# A nanobody against glycine cleavage system protein H from Enterococcus

Target sequence: MKKIVFKETEHFWILFNGKEYVVGLTKLSQQALKTATHLELPKELQAFQQGEPLIECNFNQTVSKFVSPLTGVISSINEKINQDMQVLHTEDELDAWVLAFKDVEQDEFIAL

Starting nanobody (VHH) sequence: EVQLVESGGGLVQAGGSLRLSCVASGIFLGFKLAAWYRQPPGNERDWVATILSELTYYADSVKGRFTVSRDNAKNTLYLQMNSLEPEDTATYYCWDIRKDIWGQGTLVTVSS

Predicted starting complex, target first:
């Protein structure tokens, strides 16, 4: 039986929940997005390699990107973000989930 | 120091229902990332369900029969178990994943 595993990087927290890898924003990332006007999220079933651009962040004068923390396939997206970015500005960072992966390269997750 | 105490276990006939409670003692800011595990007699501890913010996840063997929930005003995590089967017989443990605190367990026995 696979264990439930929680890890936190500079920009993301990641939960392996027994099936999928749920990814959300740390407080540091939320602070960085304070003035963001729009996020361009990936689509379900889109595949990524670790380090590949994952989320495009639009600001009034600039564009920035969060890179993928994992190699895997998008299994779900927090659709509420498309309607209201304020859902990503939370008192507890665990309320700021963004997406989940399946088919993840497990050695990369272990190494985080 | 925070402690988790499970209760609500007991003997029940197949097809029956039980609700388990996991109460946190001490200063506790509520369950945000928590899980239920179970250990059948003579076997390894297996994942049952996870709660993350407003999201819930279940092992395939319990999906549709078990529901995890919480009442943070009471510092309590719940596991509602319906349509119980003899294979659900186990000691059930709650786990606060972020604090890495386990309860002592509550025994559930399902008779045929």
């Amino acid at each position: 039986m696979k264990k439930i595993v929680f890890k936190e990087t500079e920009h993301f927290w990641i939960l392996f929940n027994g099936k999928e890898y749920v990814v959300g924003l740390t407080k540091l990332s939320q602070q960085a997005l304070k003035t963001a006007t729009h996020l361009e999220l990936p689509k379900e079933l889109q595949a990524f390699q670790q380090g590949e651009p994952l989320i495009e962040c639009n600001f009034n004068q600039t564009v920035s990107k969060f890179v993928s923390p994992l190699t895997g396939v998008i299994s779900s997206i927090n659709e509420k973000i498309n309607q209201d970015m304020q859902v990503l500005h939370t008192e507890d960072e665990l309320d700021a989930w963004v997406l989940a992966f399946k088919d993840v390269e497990q050695d990369e997750f272990i190494a985080l | 120091e925070v402690q988790l105490v499970e209760s609500g276990g007991g003997l029940v006939q197949a097809g029956g229902s039980l609700r388990l409670s996991c109460v946190a003692s001490g200063i506790f800011l509520g369950f945000k990332l928590a899980a239920w595990y179970r250990q059948p007699p003579g076997n390894e501890r297996d994942w049952v369900a996870t709660i993350l913010s407003e999201l819930t996840y279940y092992a395939d063997s319990v999906k549709g029969r078990f529901t995890v929930s919480r009442d943070n005003a009471k510092n309590t995590l719940y596991l509602q178990m319906n349509s119980l089967e003899p294979e659900d017989t186990a000691t059930y443990y709650c786990w606060d994943i972020r604090k890495d605190i386990w309860g002592q367990g509550t025994l559930v026995t399902v008779s045929s």

The site on protein H combined a hydrophobic strand surface (Phe6, Trp13, Leu15, Val22), neighbouring Leu94 and Trp97, and the acidic Asp92 and Asp95. Alongside lay the N-terminal segment around Ile4 and the loop from Asn17 to Lys19. The starting nanobody covered the hydrophobic surface with Leu33 and Leu52, and met the aspartates with Lys32, Ser53 and Arg98.

Residues are numbered sequentially along each chain, without an antibody scheme. All structures were computed, and every effect came from comparing how predicted interfaces were rated, with nothing measured.

## CDR1 and the Asn17 loop

The first mutant carried tyrosine in place of the nanobody's Leu29, and the predicted effect was neutral. Neither side chain at this CDR1 position made lasting contact with the target. A backbone hydrogen bond from binder Tyr58 to target Lys19 disappeared at no evident cost, and the starting design remained the current lead.

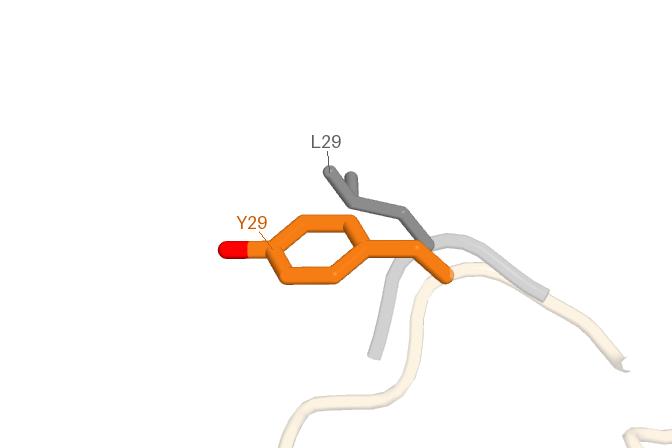
Tyrosine in place of Leu29, with no target residue near enough to draw; close-ups show the old side chain in gray, the new in orange and target residues in blue. Here and below, any dashes link polar atoms that lie close in one sampled model; the text follows the consensus of the predictions, so the two can differ.

Phenylalanine in place of Leu33 was predicted to be strongly deleterious. The leucine had rested against target Phe6, Leu15 and Leu94, whereas the mutant could not be placed on the target with confidence. The ring may have been too bulky for that space, but no reliable structure was available to show it.

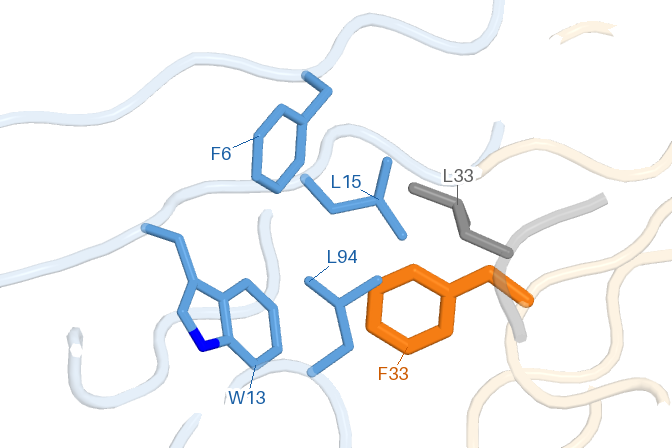
Phenylalanine in place of Leu33, with target Phe6, Trp13, Leu15 and Leu94.

A mutant combining tyrosine in place of Leu29, aspartate in place of Gly30 and tryptophan in place of Tyr57 ranked higher and became the current lead. Positions 29 and 30 stayed clear of the target. In CDR2, Tyr57 had touched only target Asn17, while the larger tryptophan also reached Val22 and Glu20, hydrogen bonding to the latter. Binder Thr50 gained contacts with Ile4 and the Asn17 backbone, though Leu33 left Phe6 and Leu52 left Val22. The tryptophan was a plausible contributor, but it was not tested alone.

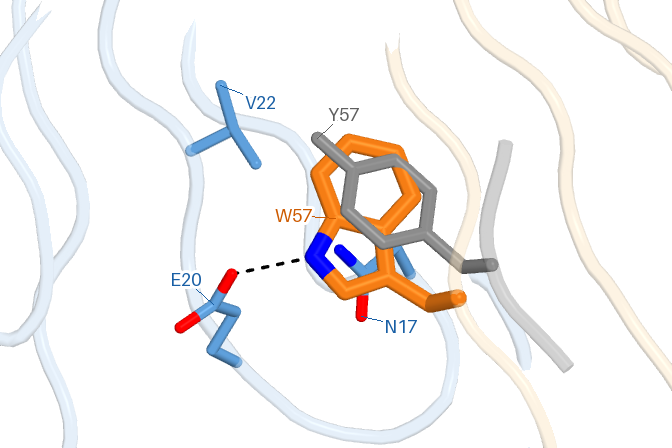
Tryptophan in place of Tyr57, with target Asn17, Glu20 and Val22.

## The Ile4 region and CDR2

Predicted affinity increased with methionine in place of Trp95 in CDR3, and this substitution was carried forward. The tryptophan had leaned on target Ile4, yet the methionine had no persistent target partner. Elsewhere, binder Leu33 and Arg98 met Phe6 and Tyr37 hydrogen bonded to the Ile4 backbone, while other contacts lapsed, including Leu33 with Leu94. Removing the bulky ring may have let the surfaces settle differently.

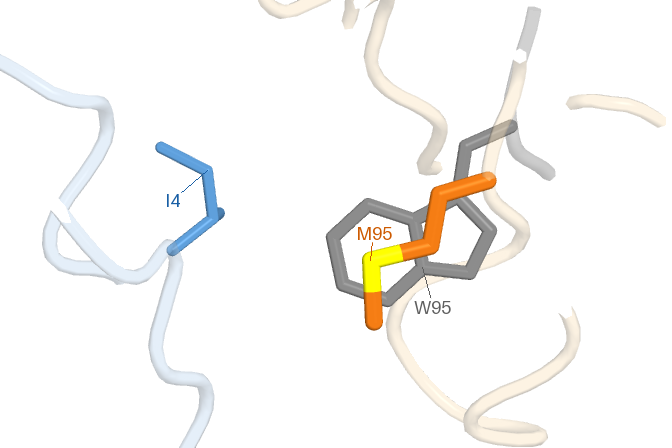
Methionine in place of Trp95, with target Ile4.

With methionine in place of Glu54, the mutant ranked lower than the current lead. The CDR2 glutamate had only grazed target Lys80, and methionine made no stable contact. Losing a negative charge near that lysine was a possible cause, although so faint a contact explained little.

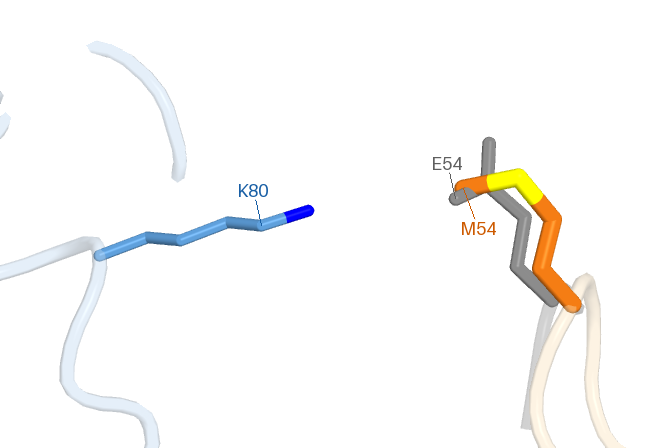
Methionine in place of Glu54, with target Lys80.

Glycine in place of Thr50, glutamine in place of Leu52 and threonine in place of Ser53 were together predicted to impair binding severely. Position 50 lost its hold on target Asn17. Glutamine hydrogen bonded to the Leu94 backbone but gave up leucine's nonpolar contacts with Trp13, Leu15 and Leu94. Thr53 kept the hydrogen bond to Asp95, while binder Lys32 lost its salt bridge to that residue. A polar amide on a hydrophobic patch was a likely liability, though this mutant could not separate the substitutions.

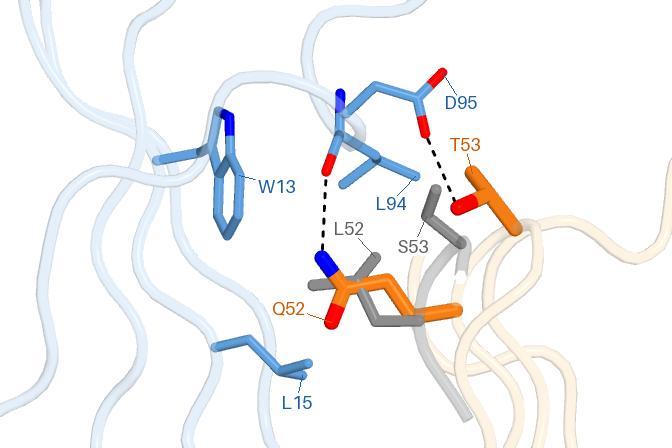
Glutamine in place of Leu52 and threonine in place of Ser53, with target Trp13, Leu15, Leu94 and Asp95.

Glycine in place of Ala35 had a large negative predicted effect. The alanine had merely brushed target Ile4. Without it, binder Tyr37 lost its hydrogen bond to the Ile4 backbone, and Arg98 traded Phe6 for a salt bridge with Asp92. These shifts hardly accounted for the size of the drop, so the methyl group may have supported the nanobody's own structure.

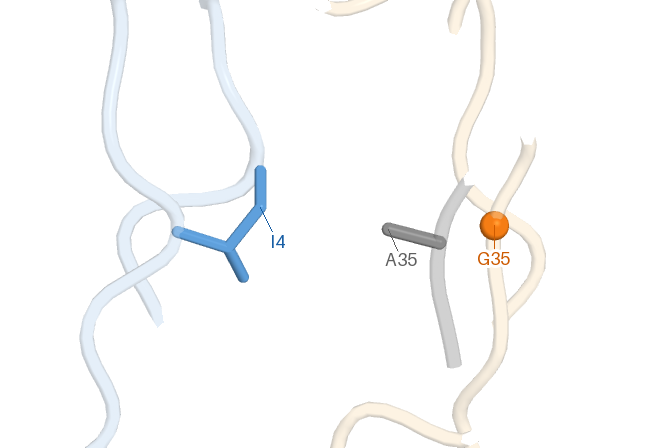
Glycine in place of Ala35, with target Ile4.

On its own, glycine in place of Thr50 was predicted to be strongly beneficial, and this mutant became the current lead. Threonine's contact with target Asn17 and its hydrogen bond to that residue's backbone were lost, as were binder Tyr37's contacts with Ile4. However, binder Lys32 closed against Asp95, Leu33 regained Leu94 and Asp46 reached Met1.

In this design Trp57 lay against target Ile4, Leu15 and Asn17 and made the hydrogen bond to the Asn17 backbone itself, suggesting that glycine had made room for the ring. The result also pointed to the substitutions at 52 and 53 as the burden in the earlier combination.

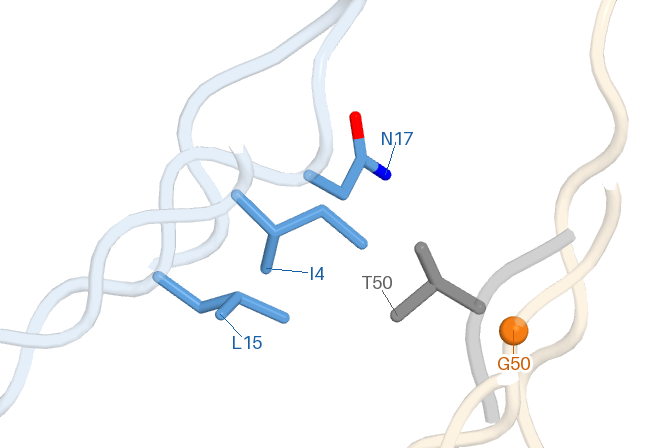
Glycine in place of Thr50, with target Ile4, Leu15 and Asn17.

## The hydrophobic surface and its polar border

Predicted affinity decreased sharply with valine in place of Leu33. The shorter side chain still touched target Leu15 and Leu94 but no longer reached Phe6. Since phenylalanine had also fared poorly, this position appeared to need leucine's particular size and shape as well as its hydrophobicity.

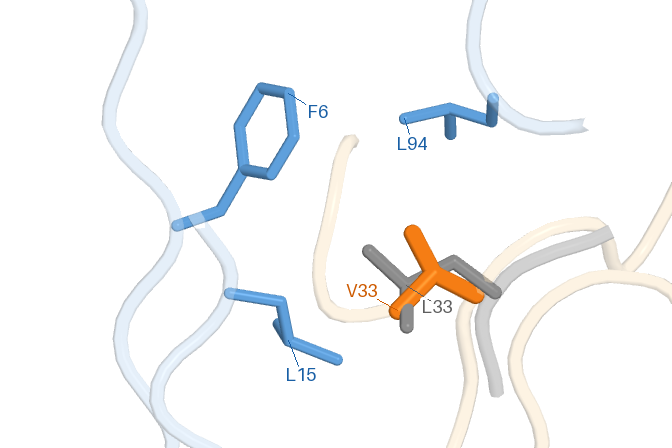
Valine in place of Leu33, with target Phe6, Leu15 and Leu94.

Arginine in place of Tyr58 was predicted to be neutral and was not kept. Both residues hydrogen bonded to target Lys19 through their own backbone, which probably explained why a very different side chain was tolerated.

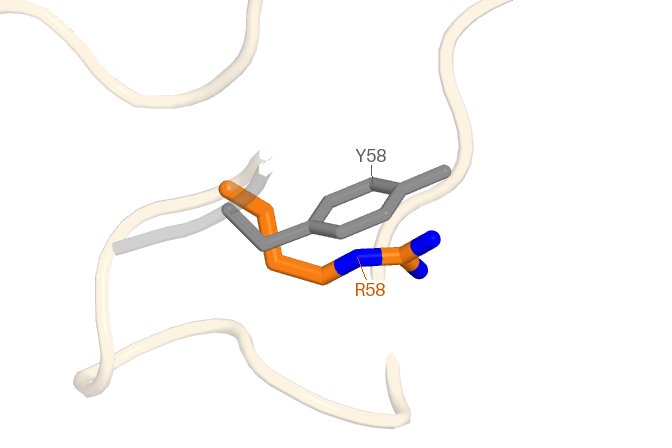
Arginine in place of Tyr58, with no target residue close enough to be shown.

The mutant with aspartate in place of Ser53 ranked far lower. Serine had sat against target Asp95 and hydrogen bonded to it. Aspartate lost that bond and put a negative charge beside another, so repulsion was a likely factor. Binder Lys32 also fitted less closely against Asp95.

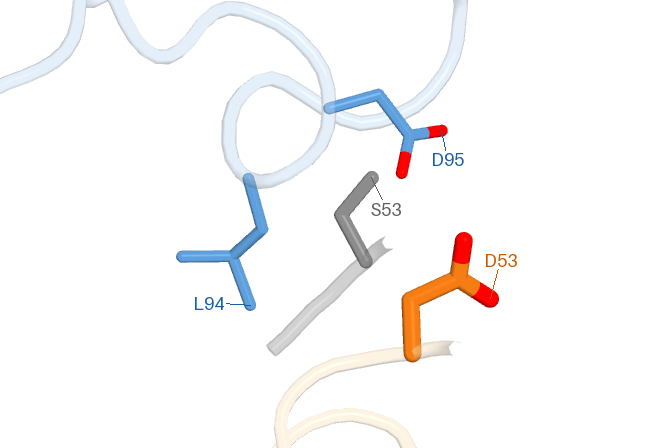
Aspartate in place of Ser53, with target Leu94 and Asp95.

Asparagine in place of Trp57 was predicted to impair binding greatly. It hydrogen bonded to target Asn17 and touched Lys19, but abandoned the tryptophan's contacts with Ile4 and Leu15. Binder Leu33 also lost Phe6. A small polar group apparently could not replace the broad nonpolar face of the indole.

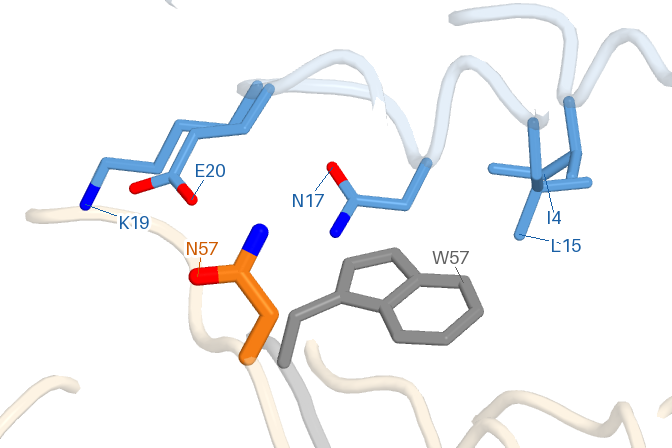
Asparagine in place of Trp57, with target Ile4, Leu15, Asn17, Lys19 and Glu20.

For methionine in place of Leu52, the predicted effect was strongly negative. Leucine had nestled among target Trp13, Leu15, Val22 and Leu94, and methionine retained all but Val22. Binder Lys32 loosened against Asp95 too. The change in contacts was modest for such a penalty, hinting that leucine's branched shape mattered.

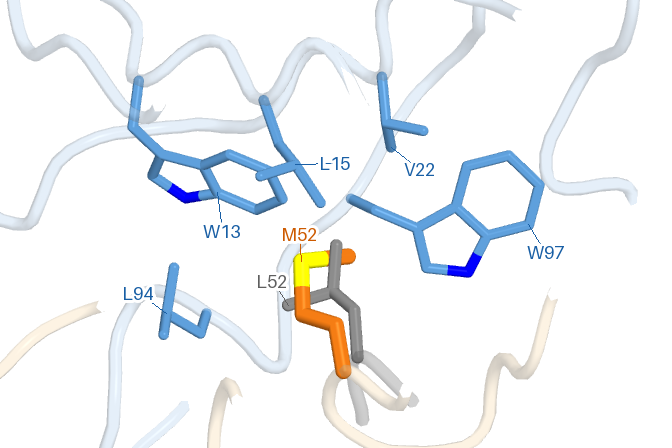
Methionine in place of Leu52, with target Trp13, Leu15, Val22, Leu94 and Trp97.

Tyrosine in place of Leu52 also ranked far below the current lead. The ring touched target Leu15 and Val22 but missed Trp13 and Leu94. Nearby, binder Glu54 lost the salt bridge to Lys80 and the hydrogen bond to Trp97 that it made in the current lead. The larger side chain may have displaced this stretch of CDR2.

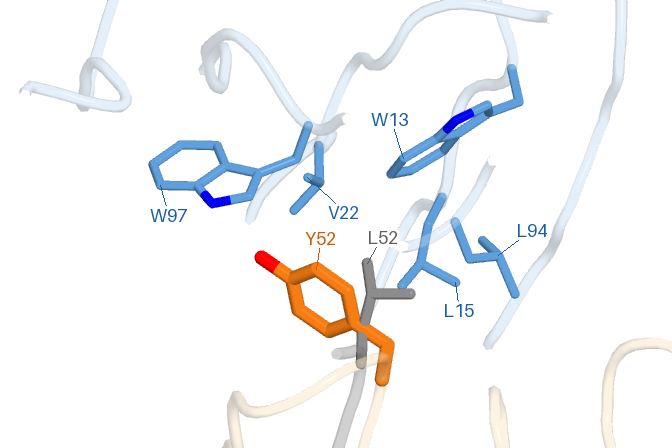
Tyrosine in place of Leu52, with target Trp13, Leu15, Val22, Leu94 and Trp97.

## Facing Asp92 and Asp95

Tyrosine in place of Lys32 brought a steep decrease in predicted affinity. Like the lysine, it lay along target Asp92, Leu94 and Asp95, but it could not form the salt bridge to Asp95. Binder Leu33 also slipped off Leu94, and Glu54 lost its bond to Trp97. Covering this acidic edge without a positive charge seemed insufficient.

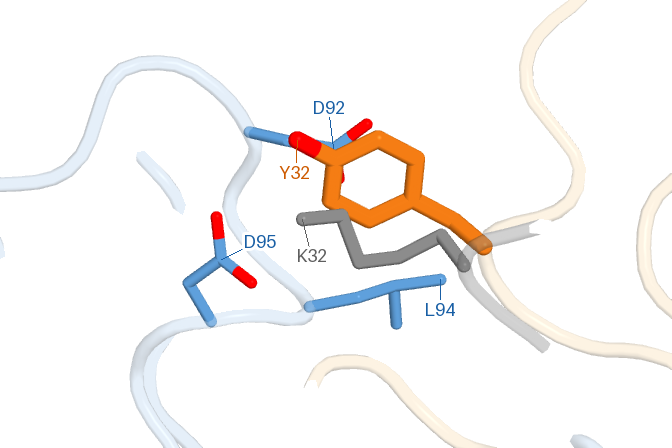
Tyrosine in place of Lys32, with target Asp92, Leu94 and Asp95.

Histidine in place of Ser53 was predicted to be highly deleterious, although it preserved both the contact and the hydrogen bond with target Asp95. The losses lay next door, where binder Leu52 left Val22 and Glu54 no longer bonded to Trp97. A new salt bridge from binder Lys32 to Asp92 did not compensate. The ring probably crowded the loop.

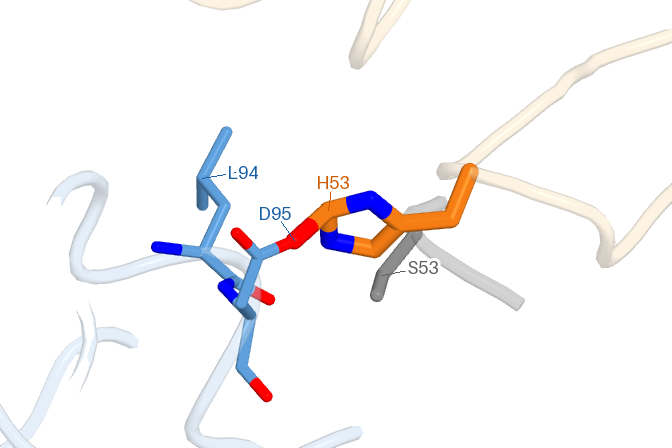
Histidine in place of Ser53, with target Leu94 and Asp95.

A mutant with phenylalanine in place of Lys32 ranked much lower. The ring stayed beside target Asp92 and Asp95, but the salt bridge was gone, and neither it nor binder Leu33 touched Leu94. Together with the tyrosine result, this suggested that the position needed lysine's charge, its slender shape, or both.

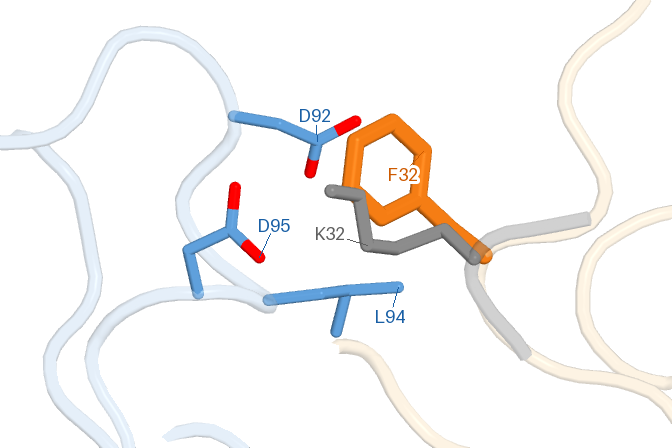
Phenylalanine in place of Lys32, with target Asp92, Leu94 and Asp95.

Arginine in place of Ser53 was predicted to impair binding substantially. It exchanged serine's hydrogen bond for a salt bridge with target Asp95, and binder Arg98 gained another with Glu93. However, Leu52 again lost Val22, and Trp47 lost its hydrogen bond to the target's Lys2 backbone. Acidic, aromatic and basic replacements had all ranked far lower, so serine's small size appeared more valuable than complementary charge.

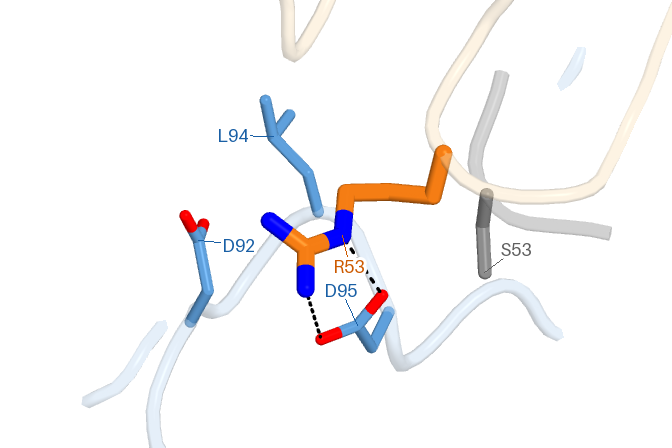
Arginine in place of Ser53, with target Asp92, Leu94 and Asp95.

## The complete interface

The best design carried tyrosine in place of Leu29, aspartate in place of Gly30, glycine in place of Thr50, tryptophan in place of Tyr57 and methionine in place of Trp95. It ranked far higher than the starting nanobody, and its interface was predicted with confidence.

Final sequence: EVQLVESGGGLVQAGGSLRLSCVASGIFYDFKLAAWYRQPPGNERDWVAGILSELTWYADSVKGRFTVSRDNAKNTLYLQMNSLEPEDTATYYCMDIRKDIWGQGTLVTVSS

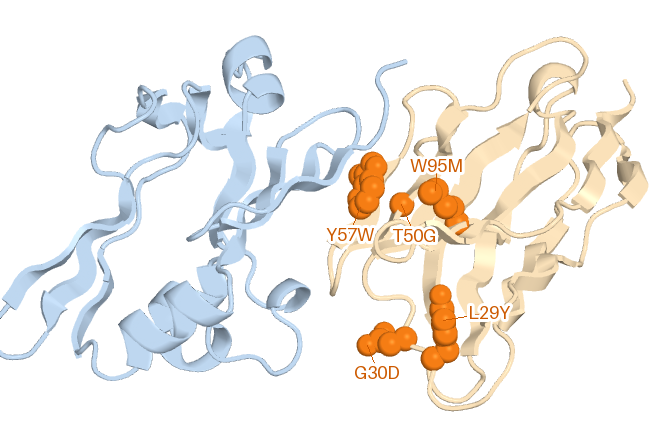
The whole final complex, with the target in pale blue, the nanobody in pale orange and the side chains that differ from the start as orange spheres.

The predictions favored a closely fitted hydrophobic centre: binder Leu33 against target Phe6, Leu15 and Leu94, Leu52 against Trp13, Leu15, Val22 and Leu94, and Trp57 against Ile4, Leu15 and Asn17. Glycine at 50 and methionine at 95 were preferred to larger residues despite making no direct contact, while position 35 needed to keep its alanine.

Around that centre, they favored Lys32 and a small Ser53 facing target Asp95, and Glu54 near Lys80 and Trp97. Binder Trp47 along the target's N-terminus, Asp60 paired with Lys19 and Arg98 paired with Asp92 completed the modelled interface but were never varied. Positions 29 and 58 tolerated the substitutions tried, and Asp30 had no demonstrated benefit of its own, lying near the like charge of target Asp92.

On these predictions, the changes to avoid were reshaping either central leucine, a small polar residue at 57, an aromatic at 32, and bulk or negative charge at 53.